Biochemist: What is the target, and where does the binder sit on it?

Structural biologist: It is adenylate kinase from Halobacteria, an enzyme that transfers phosphate between adenine nucleotides. The site is mostly helical, with a neighboring strand and loops, and a 72-residue minibinder lays its sheet against it. All the structures and binding effects here are computed predictions, not measurements made at the bench.

Biochemist: The target sequence is: MAVTLVSGVTGVGLSSVCQAVRRGLGEEYKLINFGDVMLEQAATSGITTERKDLGELSQTQTRRLQRRAGEFVADEAQTADILLSTHLAVETSAGYIQGLPAEVLHDVSPTAFILVEADPETILERRRGSGRELREASERKVAFEQDLNRSAALQYARDQNAPVRFIENEGGIDEAAERMADTL

The starting binder is: GPVHPDLTEDQSRAVKRVLKEEGIDARVVRVAKGRSEDGQRFIVLKLSRGDHLVFYEDDDGEWYLFHHFRNR

Modelled complex:
């Protein structure tokens, strides 16, 4: 069974597009949000149940949660095709870090990568409309975050000898979802 | 009686059903509550055997088993 890694920055509509794709896929596909598995794992360990606390964890704790989430995804991929959604550049109090350590990438072993992107202005409007807050909300910062995410995806795809596809989500969730589903 | 004091009646009912359907002979010893990135409510249950079950609430308010982290 195969893992397709789908990535986009907060506010790009990644979850909405993936949910729309999932509704049209067969039962052999499973949609997994990597950050949600990390939070579930944090809850099992008594660390936190609050998503906002994940960015405050030590590097050691974060690496451990990432490893456990990667192990879970790898286990699920033995019996299902996985659509794995994640952010590949994550903002922490200490700065941006990569969302997947190399060892986790190796364990998950994606065979394809899909980037979901949008204009920074569109992303900012979506972040404001959802009630999300960025410490500094600017088009330059969003563009930087999207550049970091794209760079990480390209590096990971090269390491895995896997293709990368780009999908823009500027308006129509169903249209973006159709484009994503055509690549699966 | 209830499966665990921190669970609602609806949650307890769903947990009992899943434990029976999956053939899991274990008690719920700890409950933690959280939300997914999309805002869906979830509960994490530690079982007396050490594995964990994760339940999510769907749009109709029904609780279903989403993840099973098996004891390793």
């Amino acid at each position: 069974m195969a893992v397709t890694l789908v990535s986009g920055v907060t506010g790009v509509g990644l979850s909405s597009v993936c949910q729309a794709v999932r509704r049209g896929l067969g039962e052999e596909y499973k949609l997994i949000n990597f950050g949600d598995v990390m939070l579930e794992q944090a809850a099992t360990s008594g660390i936190t149940t609050e998503r906002k606390d994940l960015g405050e964890l030590s590097q050691t704790q974060t690496r451990r949660l990432q490893r456990r989430a990667g192990e879970f995804v790898a286990d699920e991929a033995q019996t299902a095709d996985i659509l794995l959604s994640t952010h590949l550049a994550v903002e922490t109090s200490a700065g941006y870090i990569q969302g997947l350590p190399a060892e986790v990438l190796h364990d998950v072993s994606p065979t394809a990568f899909i980037l979901v992107e949008a204009d920074p202005e569109t992303i900012l409007e979506r972040r404001r409309g959802s009630g999300r807050e960025l410490r500094e909300a600017s088009e330059r910062k969003v563009a930087f975050e999207q550049d970091l995410n794209r760079s990480a995806a390209l590096q990971y795809a090269r390491d895995q000898n896997a293709p990368v596809r780009f999908i823009e989500n500027e308006g129509g969730i169903d249209e973006a979802a159709e484009r994503m589903a055509d690549t699966l | 009686g209830p499966v665990h004091p921190d669970l609602t009646e609806d949650q307890s009912r769903a947990v009992k059903r899943v434990l029976k359907e999956e053939g899991i002979d274990a008690r719920v010893v700890r409950v933690a509550k959280g939300r997914s990135e999309d805002g869906q409510r979830f509960i994490v249950l530690k079982l007396s055997r050490g594995d964990h079950l994760v339940f999510y609430e769907d749009d109709d308010g029904e609780w279903y088993l989403f993840h099973h982290f098996r004891n390793r």

The first candidate changes binder Glu37 to Arg. What does the glutamate touch?

Structural biologist: From a loop, it hydrogen bonds to target Asn33 and His87, lies against Arg51, and makes a backbone hydrogen bond to Asp36. The edit brings a large predicted loss. Arginine keeps only the backbone bond and puts positive charge near target Arg51 and Arg132, which probably repel it.

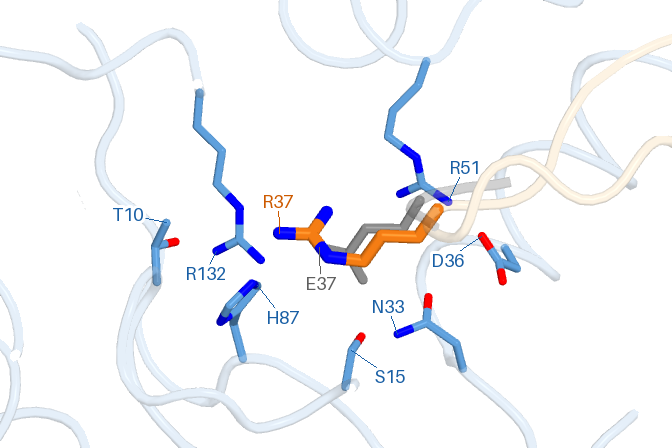
Binder Glu37 to Arg near target Asn33, Asp36, Arg51, His87 and Arg132, with the old side chain gray, the new one orange and target residues blue. Dashes in these pictures mark polar contacts in a single prediction; the description keeps to bonds found in a majority of the models.

Biochemist: What about binder Asp38 to Ile with Phe42 to Ile?

Structural biologist: Asp38, in the same loop, hydrogen bonds to target Ser15, while Phe42, on the second strand, rests on target Leu39 and Glu40. Predicted affinity decreases sharply, and no reliable binding pose emerges. Losing either the polar group or the broad ring could be responsible.

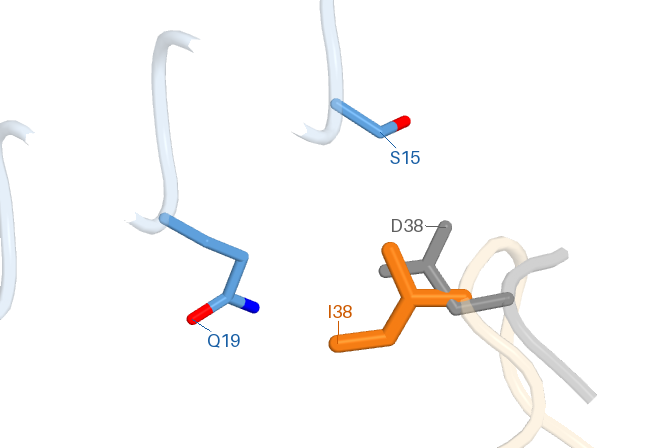
Binder Asp38 to Ile, with target Ser15 and Gln19.

Biochemist: And binder Glu37 to Ile with Val54 to Phe?

Structural biologist: Glu37 has its hydrogen bonds to target Asn33 and His87, and Val54, on the third strand, touches target Glu40. This candidate scores far below the parent sequence, and its placement is uncertain. Isoleucine's side chain cannot hydrogen bond and phenylalanine may crowd the sheet face, but their effects cannot be separated.

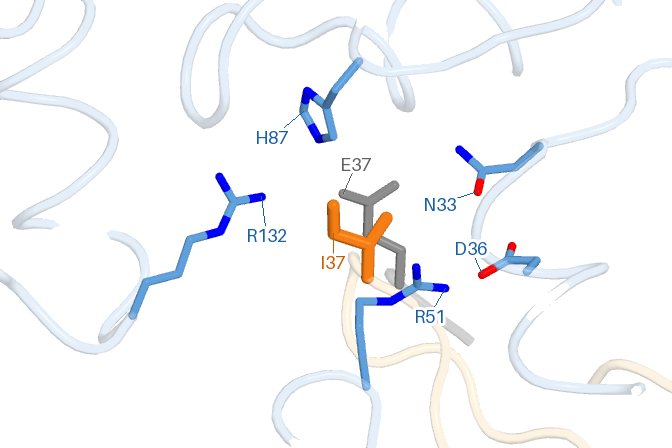
Binder Glu37 to Ile, with target Asn33, Asp36, Arg51, His87 and Arg132.

Biochemist: How does binder His52 to Met fare?

Structural biologist: His52 sits on the third strand against target Thr44. Predicted affinity is essentially unchanged, so the parent sequence stays. Methionine touches both Thr44 and Gln41 of the target, while nearby contacts are traded: binder Ala32 replaces Val44 against target Ala43, for example. The histidine ring seems dispensable.

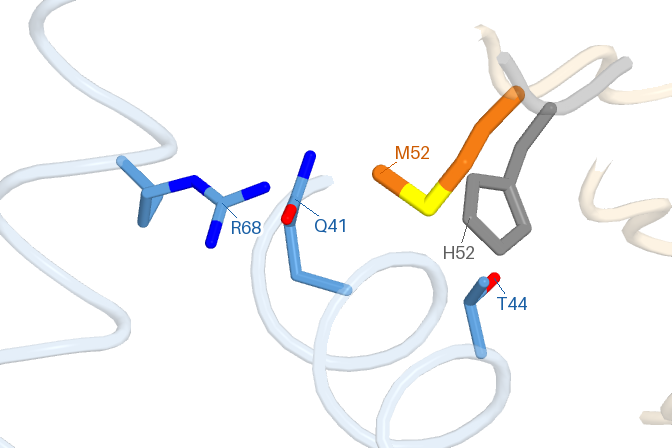
Binder His52 to Met, with target Gln41, Thr44 and Arg68.

Biochemist: What happens with binder Phe42 to Met?

Structural biologist: The ring covers target Leu39 and Glu40. With methionine, the design is expected to be a much weaker binder, and it has no dependable pose. Since this edit comes alone, it suggests that a flexible hydrophobic chain cannot replace the flat, rigid ring.

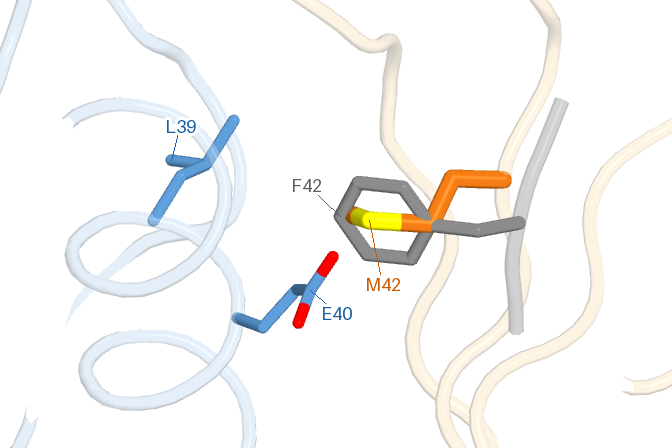
Binder Phe42 to Met, with target Leu39 and Glu40.

Biochemist: And binder Ser36 to Asp?

Structural biologist: This first-strand serine only grazes target Asp36 and Arg51. The result is a large predicted loss, with no trustworthy pose to inspect. A bigger side chain may not fit, and its charge could be repelled by target Asp36.

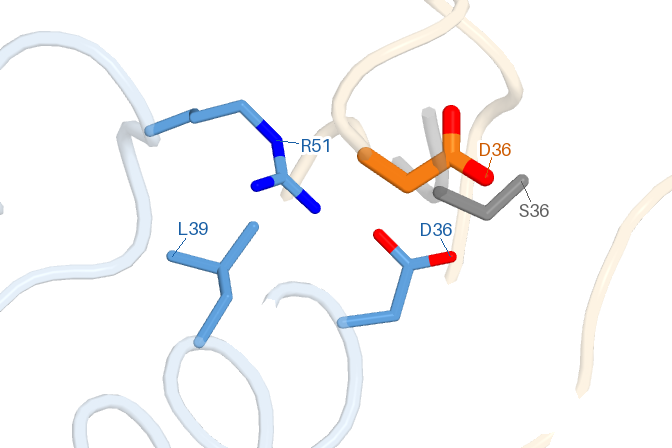
Binder Ser36 to Asp, with target Asp36, Leu39 and Arg51.

Biochemist: What does binder Glu37 to Asp do?

Structural biologist: Glutamate reaches both Asn33 and His87 on the target, and here predicted affinity decreases. Aspartate keeps the Asn33 and Asp36 bonds and forms a salt bridge with target Arg51, but loses His87. The position apparently needs length as well as negative charge.

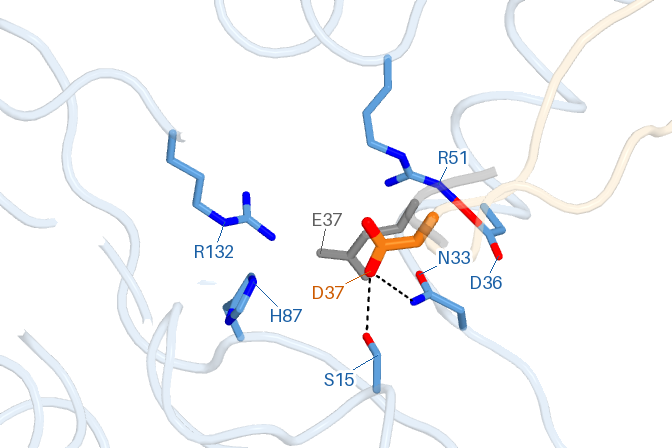
Binder Glu37 to Asp, with target Ser15, Asn33, Asp36, Arg51, His87 and Arg132.

Biochemist: How about binder Phe69 to Tyr?

Structural biologist: Phe69, on the fourth strand, nestles among target Val37, Glu40, Gln41, Thr44 and Phe72. The candidate scores below the parent sequence. Tyrosine hydrogen bonds to Glu40 and Gln41 and still touches Phe72, but leaves Val37 and Thr44. Binder Phe66 also picks up target Lys30. The new bonds probably do not repay the disturbed packing.

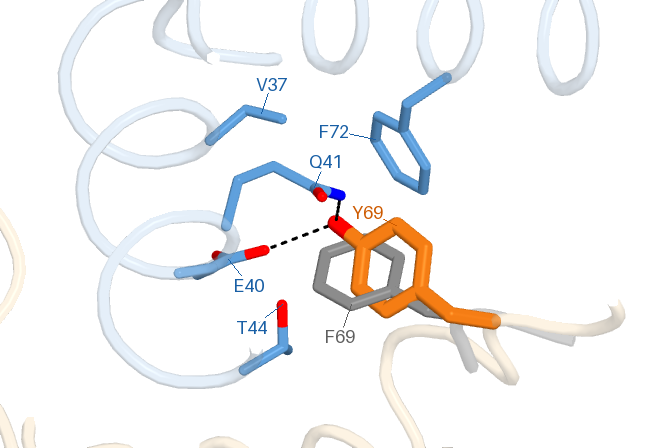
Binder Phe69 to Tyr, with target Val37, Glu40, Gln41, Thr44 and Phe72.

Biochemist: Suppose binder Ser36 to Val comes with Glu37 to Arg?

Structural biologist: The serine brushes target Asp36 and Arg51, and the glutamate bonds to target Asn33 and His87. Predicted affinity decreases steeply, and the binder finds no convincing position. The arginine is very costly even alone, so this says little about valine.

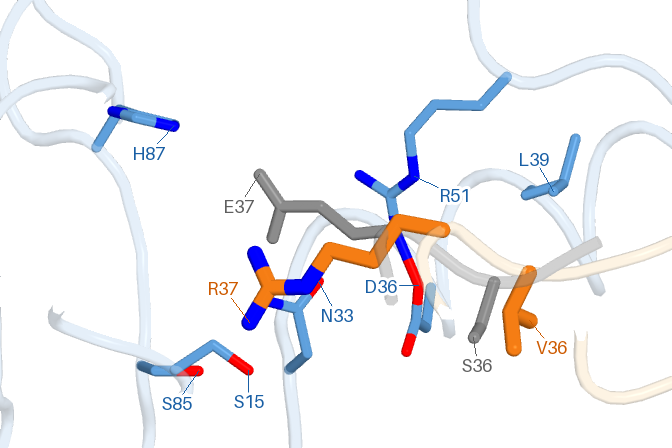
Binder Ser36 to Val and Glu37 to Arg, with target Ser15, Asn33, Asp36, Leu39, Arg51 and His87.

Biochemist: What about binder Gly1 to Ser with Gly39 to Asp?

Structural biologist: Neither glycine, at the amino terminus or on the second strand, has a lasting contact with the target. The pair gives a predicted gain and becomes the parent sequence. The new residues make no lasting contact either, so the interface does not explain it. Replacing glycine can stiffen a backbone, but neither edit can be credited individually.

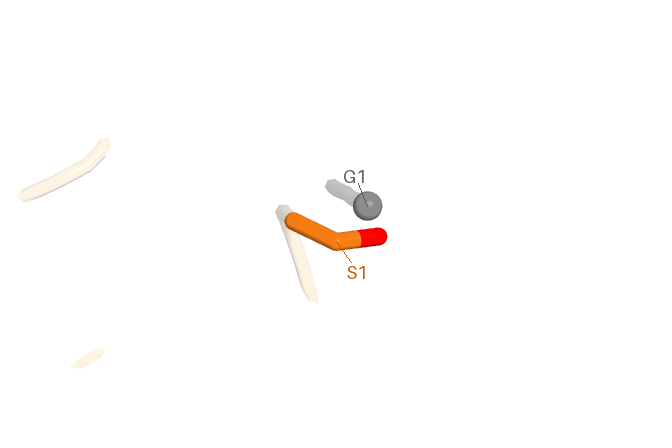
Binder Gly1 to Ser, with no target residue close enough to draw.

Biochemist: And binder Asn71 to Lys?

Structural biologist: Asn71 lies in the tail, without a persistent target contact. This candidate is expected to be a weaker binder. Lysine finds no partner either, and binder Glu37 loses its packing against target Arg51. How the edit would cause that is unclear.

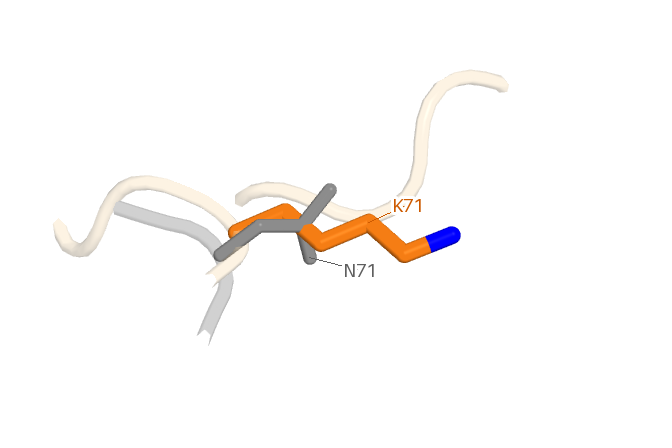
Binder Asn71 to Lys, with no target residue near enough to show.

Biochemist: What comes of binder Phe69 to Leu?

Structural biologist: The ring spans the target patch from Val37 to Thr44, along with Phe72. The edit is a predicted loss. Leucine only skims Gln41, Thr44 and Phe72, so it is probably too small to cover that surface.

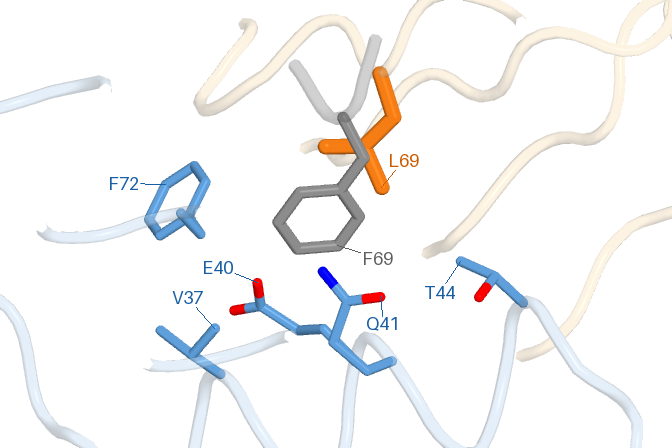
Binder Phe69 to Leu, with target Val37, Glu40, Gln41, Thr44 and Phe72.

Biochemist: What does binder Ser36 to Asp do in the current parent sequence?

Structural biologist: The serine still makes only glancing contact with target Asp36 and Arg51. The candidate scores far below the parent sequence, again without a credible pose. Replacing the glycines evidently does not relieve the presumed crowding or repulsion.

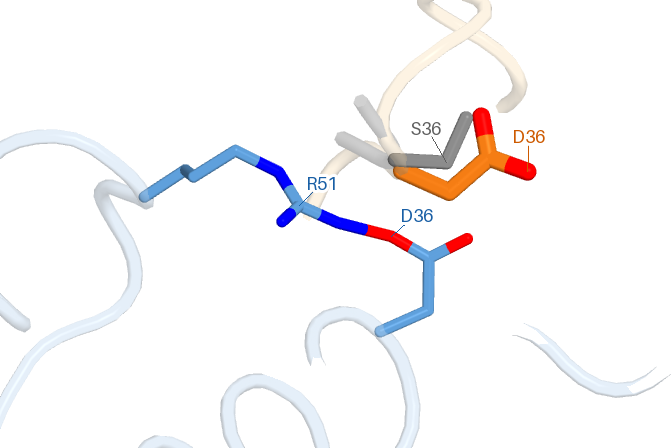
Binder Ser36 to Asp, with target Asp36 and Arg51.

Biochemist: How does binder Tyr56 to Leu fare?

Structural biologist: Tyr56, on the third strand, hydrogen bonds to target Glu40 and lies against it. Predicted affinity increases, and the edit is carried forward. Leucine has no stable target contact, but binder Val44 now meets target Glu40, and binder Glu37 gains a backbone hydrogen bond to target Arg132. Removing the bulky ring may let the surfaces settle together.

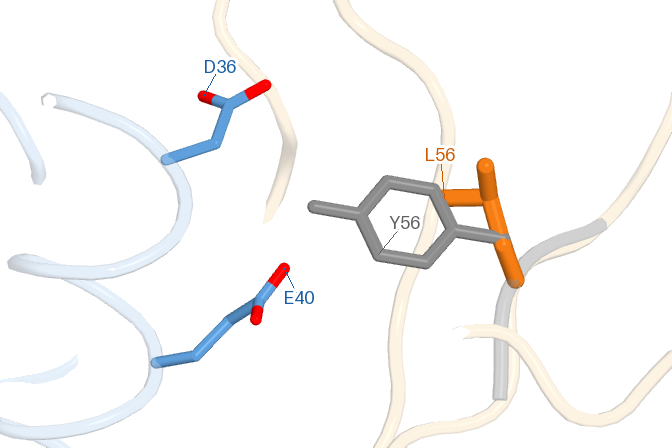
Binder Tyr56 to Leu, with target Asp36 and Glu40.

Biochemist: And binder His52 to Tyr with Phe69 to Tyr?

Structural biologist: His52 touches target Thr44, and Phe69 occupies the adjoining patch around target Phe72. Together the edits bring a large predicted loss. Tyr52 keeps its Thr44 contact, while Tyr69 hydrogen bonds to target Glu40 but leaves Thr44. Binder Val44 loses target Glu40 and Ala43, and the bond to target Arg132 disappears. The larger rings may hold the sheet away, though the share due to Tyr52 is unknown.

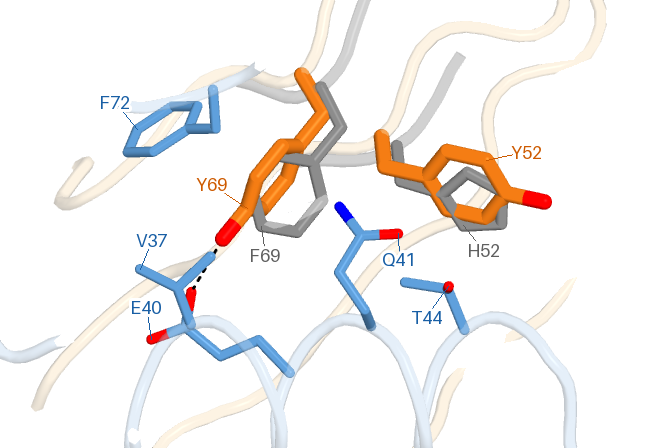
Binder His52 to Tyr and Phe69 to Tyr, with target Val37, Glu40, Gln41, Thr44 and Phe72.

Biochemist: What about binder Phe66 to Lys?

Structural biologist: Phe66, on the fourth strand, has only a faint contact with target Glu40. The candidate is expected to be a stronger binder and becomes the parent sequence. Lysine forms salt bridges with target Asp36 and Glu40. Matching that acidic helix face probably outweighs the loss of binder Glu37's backbone bond to target Arg132.

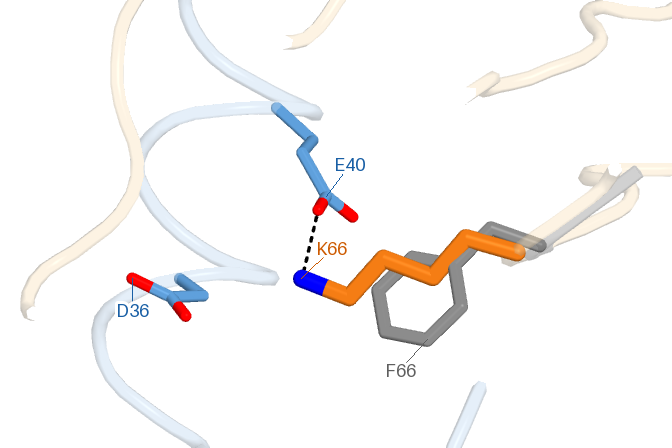
Binder Phe66 to Lys, with target Asp36 and Glu40.

Biochemist: And binder Asp38 to Met with Phe69 to Leu?

Structural biologist: Asp38 now hydrogen bonds to target Ser15 and Gln19, and Phe69 still covers its broad patch. Predicted affinity decreases. Methionine merely rests on Ser15, and leucine packs only against target Glu40 and Phe72. Binder Glu37 trades its bonds to target Asn33 and His87 for a salt bridge with Arg51. Leucine is unfavorable alone, so methionine's part remains uncertain.

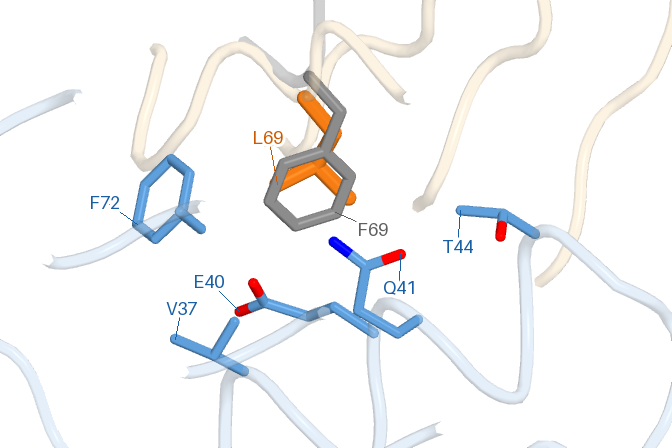
Binder Phe69 to Leu, with target Val37, Glu40, Gln41, Thr44 and Phe72.

Biochemist: Which design comes out best overall?

Structural biologist: The one carrying Gly1 to Ser, Gly39 to Asp, Tyr56 to Leu and Phe66 to Lys. It is expected to be a much stronger binder than the starting design, and its interface is predicted with confidence.

Its sequence is: SPVHPDLTEDQSRAVKRVLKEEGIDARVVRVAKGRSEDDQRFIVLKLSRGDHLVFLEDDDGEWYLKHHFRNR

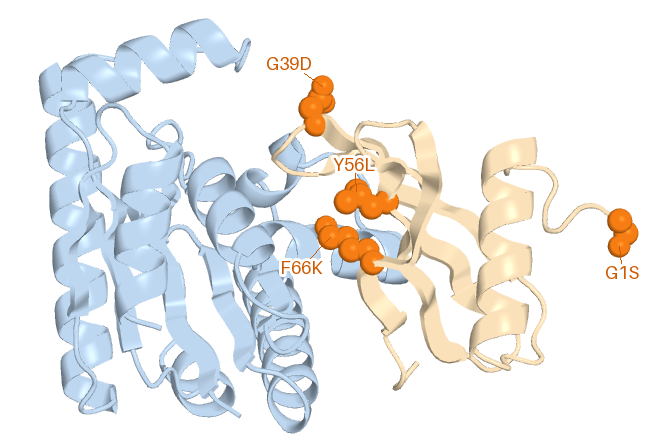
The final complex, with the target pale blue, the binder pale orange and side chains that differ from the start as orange spheres.

Biochemist: So what does this target want from a binder?

Structural biologist: The predictions favor an acidic loop beside a closely fitted sheet. Binder position 37 prefers glutamate, long enough to join target Asn33 and His87. Asp38 suits target Ser15 and Gln19, although it is never changed alone. On the sheet, phenylalanine is favored at binder position 42, against target Leu39 and Glu40, and at 69, against the patch around target Phe72. Lysine at binder position 66 complements target Asp36 and Glu40. Leucine is preferred to tyrosine at binder position 56, and 52 accepts histidine or methionine.

In the binder, the predictions argue against arginine or a shorter acid at 37, aspartate at 36, methionine at 42, tyrosine or leucine at 69, and lysine at 71. An added hydrogen bond or salt bridge appears worthwhile only when the central packing and the loop's own hydrogen bonds survive.